Substitutions in a Minibinder for a DUF2948 Domain

The starting design was a 66-residue minibinder directed at a DUF2948 domain-containing protein from Alphaproteobacteria.

Target sequence: MAKMADPLRLKVSSDEDLQVLSALLQDAIIPGEDMVYARADQRFILVANRFCWDQPTEDGLVSESGEPVFQRQLCGVQFLGVSRVQTSGLPADRKAALLNLLAITTVDGGIELAFSGAATLRLTTDDIDVIAEDIGLSQPTIFHPSHSLDDKA

Starting design: NENAGGIPEFVLPKDLDTEETVEEAMEMFSKKREEAMKKGGEGAKEARLYRLALIVLQMRLHELQQ

In silico complex, binder last:
């Protein structure tokens, strides 16, 4: 029985944990529309298409033909206890933006996400409390438009 | 500020205390996403919000299964 690669499941409660998360999400692609703030719950939520830095080529997915396979994985990230969200330098047409995440860092009063192009997102929080989880969405309907193909074989 | 710097806001369903209630919510948002995708351009934004809801629900389901 083939072993699937272990999905990322990380609970971040310290600056050291945040540094690990930052490295794991380096160069993640985050569509601007995949960021939302659930203000009543004080949660900031994003979906990152992360490069799987934690999976060696030989231990990760290997194609049937033996080709080295690099993977990107959807990862849900929830920042908890967020009382304020501030942005700087985000594209004016956020709807079409694909943001390249460079780093997540602790700053005075919270957490900052830095993106390429000098864009930043600052989350005001008293504590570091972040949940990150790789999402293996096996529901075809969720991925239907990106998976629905005209190549009817 | 009242606005989250242009970041969309939404309200998650309440009462997600059991696997059954989470799965029912997931089915509901999955159907809503499919319907939104069929609308084309305007529906794409709506569909992405439903996808975010589904991702949060999946994380909640995993939490309940611990």
């Amino acid at each position: 029985m083939a072993k699937m690669a272990d999905p990322l499941r990380l609970k971040v409660s310290s600056d050291e944990d945040l540094q690990v998360l930052s490295a794991l999400l380096q160069d993640a692609i985050i569509p601007g529309e995949d960021m939302v703030y659930a203000r009543a719950d004080q949660r900031f939520i994003l979906v990152a298409n992360r490069f799987c830095w934690d999976q060696p080529t030989e231990d990760g997915l290997v194609s049937e033909s033996g080709e080295p396979v690099f993977q990107r994985q959807l990862c849900g990230v929830q920042f908890l206890g967020v009382s304020r969200v501030q942005t700087s330098g985000l594209p004016a047409d956020r709807k079409a933006a694909l943001l390249n995440l460079l780093a997540i860092t602790t700053v005075d009063g919270g957490i900052e996400l830095a993106f390429s192009g000098a864009a930043t997102l600052r989350l005001t929080t008293d504590d570091i409390d972040v949940i990150a989880e790789d999402i293996g969405l096996s529901q075809p309907t969720i991925f239907h438009p990106s998976h629905s193909l005209d190549d009817k074989a | 500020n009242e606005n989250a710097g242009g970041i969309p806001e939404f309200v998650l369903p309440k009462d997600l205390d059991t696997e059954e209630t989470v799965e029912e919510a997931m089915e509901m948002f999955s159907k809503k996403r499919e319907e939104a995708m069929k609308k084309g351009g305007e529906g794409a934004k709506e569909a992405r919000l439903y996808r975010l809801a589904l991702i949060v629900l999946q994380m909640r389901l995993h939490e309940l299964q611990q």

The binder's N-terminal loop lay along target M35, V36 and Y37. Its second helix ran from the target's acidic E33 and D34 across strands bearing I45, V47 and Q78. All structures and binding outcomes here were computed, not measured. Each design was made from the template, meaning the best design so far.

1. Substitutions A4→W and V56→L altered a loop residue touching target V85 and a helix residue touching target I45. In predicted binding, the pair was a step backward from the template. No reliable pose emerged, so crowding by the larger side chains was only a possible cause.

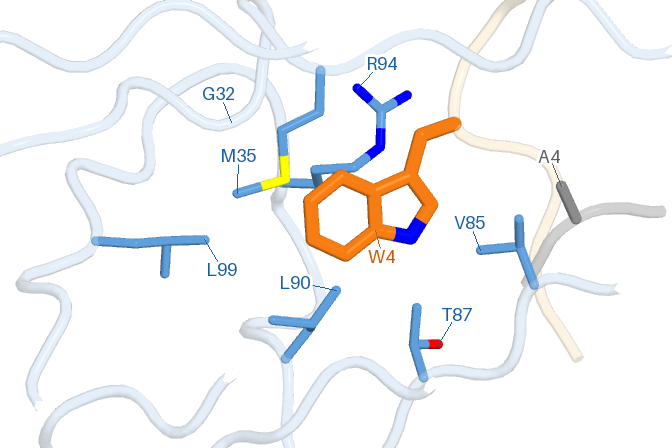
A4→W, laid onto the template's pose near target V85 and T87, with the old side chain gray, the new one orange and target residues blue. Dashes in these pictures mark polar contacts in a single prediction; the description keeps to bonds found in a majority of the models.

2. The binder was changed by E9→I and M59→Y. E9 had touched target Y37 and formed a salt bridge with R39, while M59 had rested on target G76, Q78 and E133. What followed was a large predicted impairment. The complex could not be placed with confidence; lost charge pairing or added bulk may have been responsible.

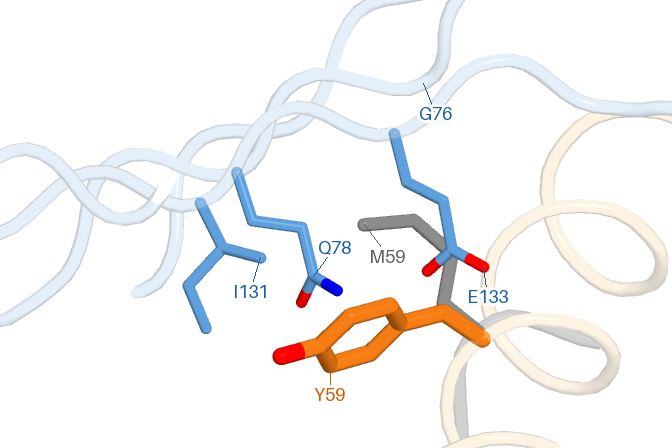
M59→Y, laid onto the template's pose near target G76, Q78 and E133.

3. P8→L replaced a loop proline whose backbone hydrogen-bonded to that of target Y37. With leucine, modelled binding came out weaker than for the template. The pose was uncertain, but proline's rigid ring may have held the loop ready for pairing.

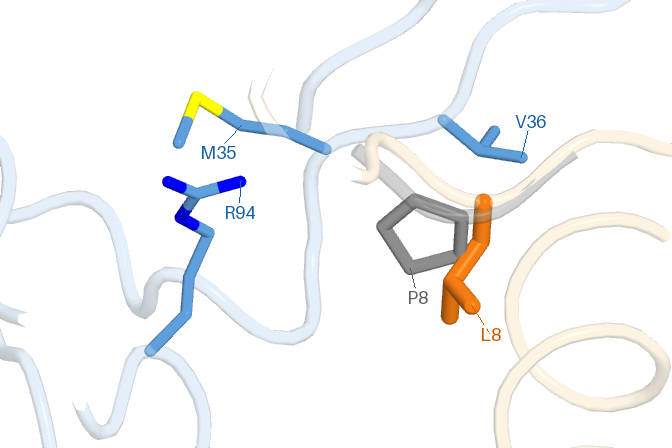
P8→L beside target M35, V36 and R94.

4. G6→F and K45→S replaced a loop glycine, whose backbone bonded to target R94, and a helix lysine lying against target K95. This variant was expected to bind more tightly and became the template. F6 kept the backbone bond and nestled among target G32, L90, P91 and R94, while S45 hydrogen-bonded to target E33. Nonpolar burial, relief of charge repulsion or both could have helped.

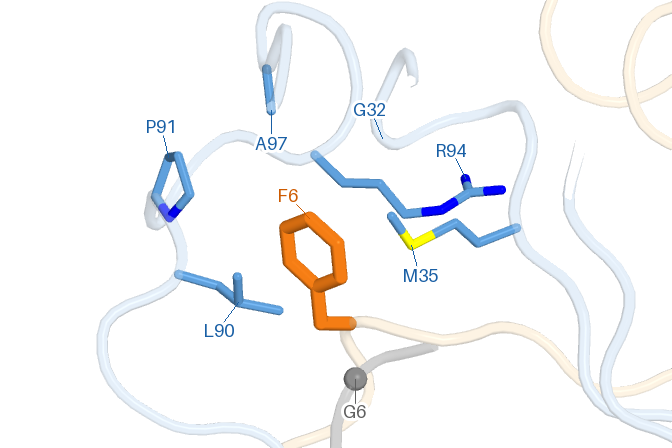
G6→F among target G32, L90, P91 and R94.

5. N1→Y and R48→V changed the first residue, which grazed target T87 and S88, and a helix arginine salt-bridged to target E33 and D34. In computed binding, this was a setback from the template. Y1 hydrogen-bonded to target E112, T120 and R122, but V48 merely touched E33, and binder S45 lost its bond there. The losses at the acidic patch probably outweighed the gains.

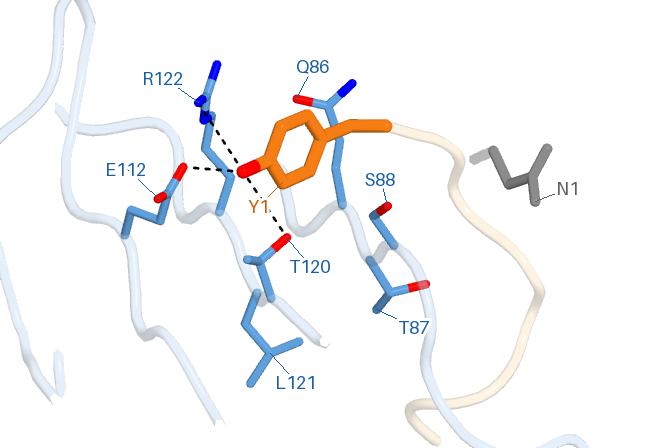
N1→Y near target E112, T120 and R122, with the old binder laid onto the new pose.

6. The binder received F6→Y, beside target L90 and P91, and M59→L, over target G76, Q78 and E133. The predicted consequence was impaired binding. Y6 hydrogen-bonded to the backbone of target P91 but left G32, and L59 no longer reached target G76. Either loss of close fit could have mattered.

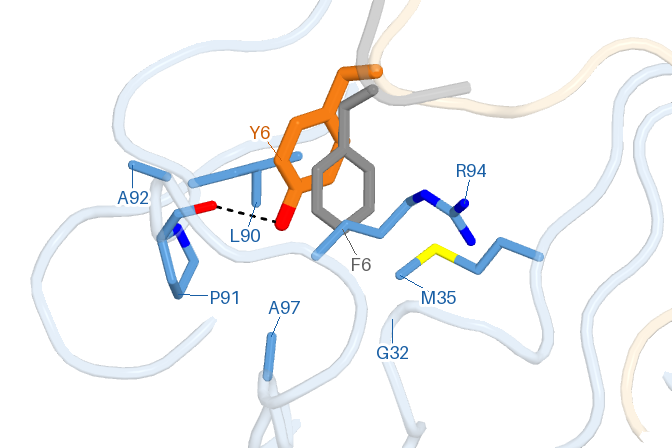
F6→Y among target G32, L90, P91 and R94.

7. R48→M removed the charge facing target E33 and D34, and E63→Y replaced a helix residue that only brushed target R9. Modelled binding came out weaker than for the template. M48 still touched target E33, while Y63 found no lasting partner. The missing salt bridges were the likelier cause.

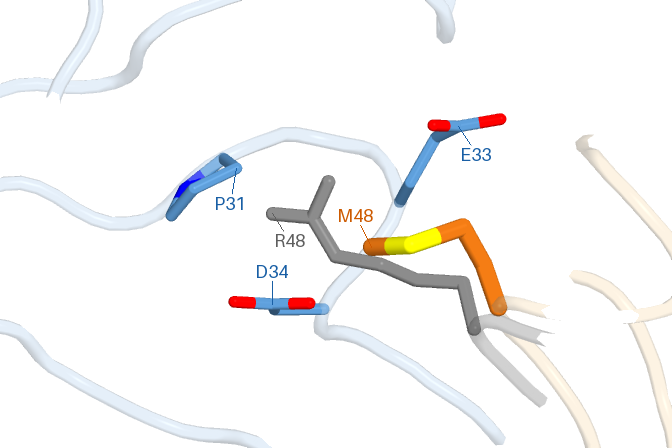
R48→M near target P31, E33 and D34.

8. L52→W and V56→L enlarged two helix residues, the first seated on target D34, V36 and V47, the second on target I45. The variant was expected to bind far more weakly than the template. No dependable pose was found, perhaps because this helix face had little room for extra bulk.

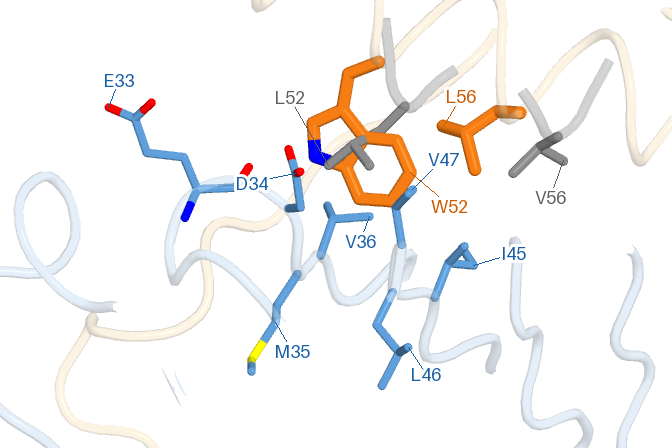
L52→W and V56→L facing target D34, V36, I45 and V47.

9. F6→L alone removed the ring lodged among target G32, L90, P91 and R94. In predicted binding, it was a step back from the template. L6 only skimmed target R94, and binder F10 lost its backbone bond to target Y37. The ring apparently both filled this site and steadied the loop.

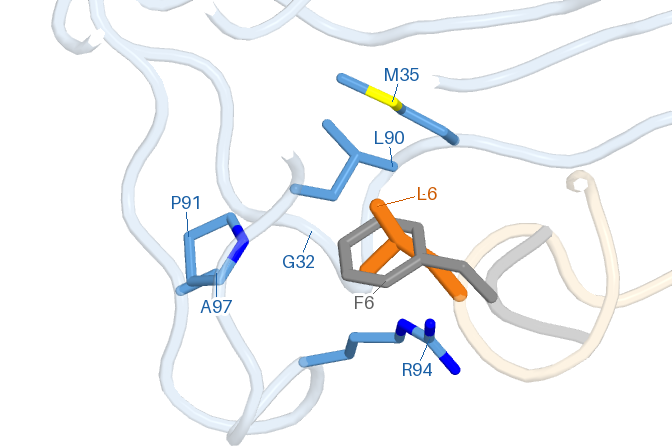
F6→L among target G32, L90, P91 and R94.

10. The second helix was changed by R51→K, where arginine had formed a salt bridge with target D34. No net effect on binding was predicted, and the template stayed. K51 held no steady contact, though binder N1 and L12 gained contacts with target T87 and D41, respectively. The bridge seemed dispensable, or its loss was offset.

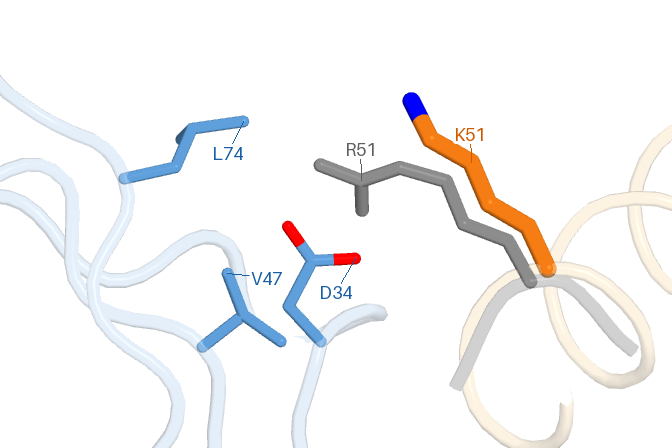
R51→K near target D34, V47 and L74.

11. R48→K exchanged the arginine at target E33 and D34 for another cation. Computed binding came out about equal to that of the template, which was retained. K48 kept a salt bridge with target E33. Alongside the valine and methionine designs, this suggested that positive charge mattered more than arginine's shape.

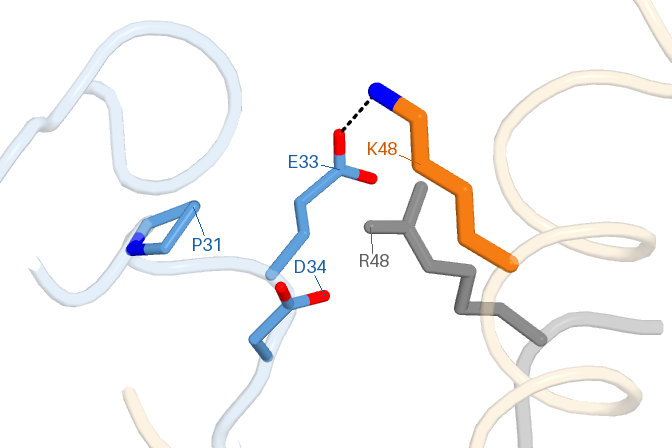
R48→K near target P31, E33 and D34.

12. E2→T and F10→L altered the loop, where E2 had paired with target R84, and F10 had touched target V36 and bonded to the backbone of Y37. The variant was expected to bind more tightly and became the template. The T2 backbone bonded to target T87, L10 preserved the old contacts, and binder I7 regained a contact with T87. The loop may have settled better, though neither substitution could be credited alone.

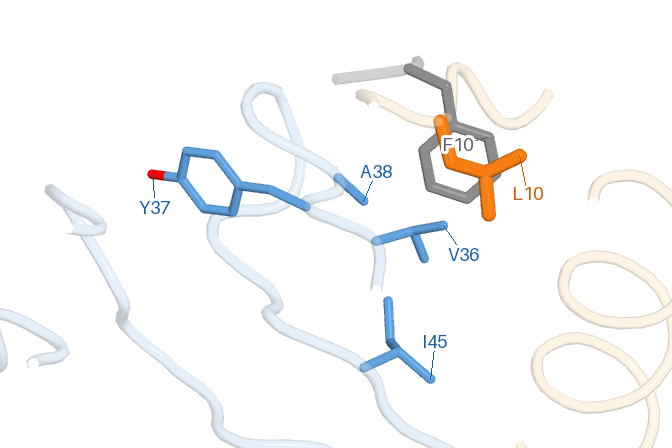
F10→L beside target V36, Y37 and A38.

13. F6→Y and I7→Y changed adjacent loop residues, the first against target G32, L90 and P91, the second against target M35, V36, Y37, F44 and T87. In modelled binding, the pair fell behind the template. Y6 bonded to the backbone of target P91, Y7 traded target V36 and Y37 for V85 and L121, and the pose shifted. The larger side chains plausibly displaced the loop.

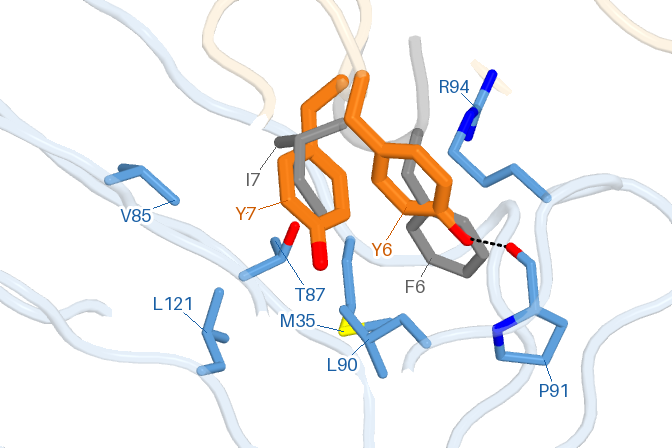
F6→Y and I7→Y near target M35, V85, P91 and L121.

14. The second helix received L49→F, at a glancing contact with target V36, and R51→P, at the salt bridge to target D34. Severe impairment of binding was predicted. No trustworthy pose remained. Since lysine had been tolerated at position 51 without the bridge, helix distortion by proline was a likelier cause, although F49 could have contributed.

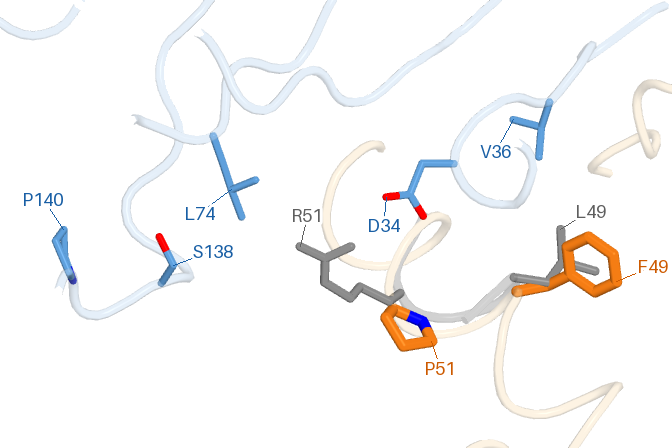
L49→F and R51→P near target D34, V36 and L74.

15. S30→T altered a first-helix residue with no lasting target contact, and L52→K replaced the leucine on target D34, V36 and V47. Predicted binding came out far weaker than for the template. The pose was unresolved, but burying a charge against the target's valines would probably have been costly.

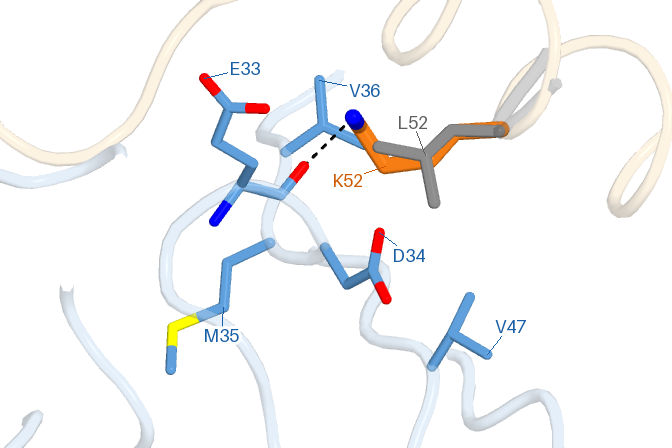
L52→K facing target D34, V36 and V47.

16. L52→I replaced the same leucine, on target D34, V36 and V47, with its isomer. The variant was expected to bind more tightly and became the template. I52 kept target D34 and V36 but exchanged V47 for I45, while binder F6 reached target M35 and binder V56 reached target Q78. Branching nearer the backbone may have seated the helix better without adding volume.

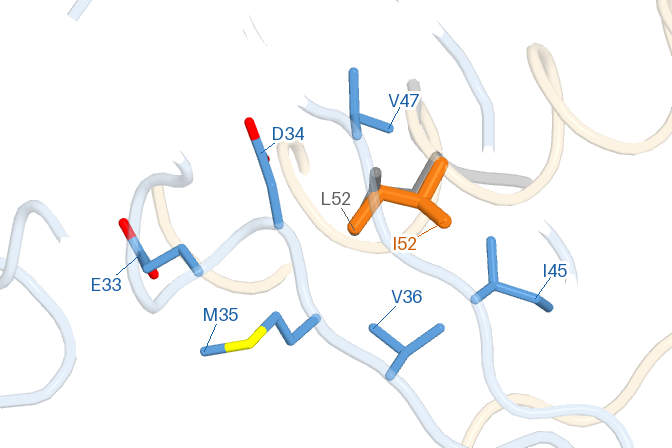
L52→I facing target D34, V36, I45 and V47.

Design 16 was the best overall. It carried E2→T, G6→F, F10→L, K45→S and L52→I, had a confidently modelled interface, and was predicted to bind far better than the start.

Final design: NTNAGFIPELVLPKDLDTEETVEEAMEMFSKKREEAMKKGGEGASEARLYRIALIVLQMRLHELQQ

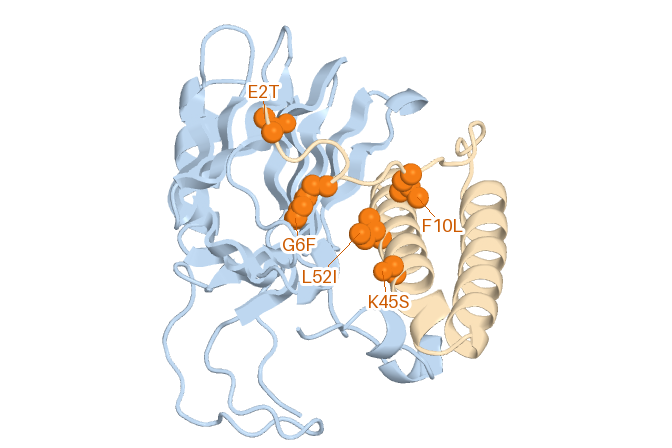
The final complex, with the target pale blue, the binder pale orange and side chains differing from the start as orange spheres.

In the binder's loop, the predictions favored phenylalanine at position 6 against target L90, P91 and R94, isoleucine at 7 against target M35 and F44, and proline at 8. Binder P8 and L10 paired with the backbone of target Y37, with E9 between them facing target R39.

In the second helix, they favored a positive charge at 48 for target E33 and D34, and medium-sized nonpolar side chains across the strands: binder I52 and V56 near target I45, and binder M59 over target G76. Serine at 45 avoided a like charge beside target K95, while position 51 accepted arginine or lysine.

The predictions disfavored leucine at binder positions 6 and 8. Less certainly, because these substitutions came in pairs, they also argued against tyrosine at 6 or 7, a neutral residue at 48, proline within the helix, bulk or charge at 52, and replacing V56 or M59.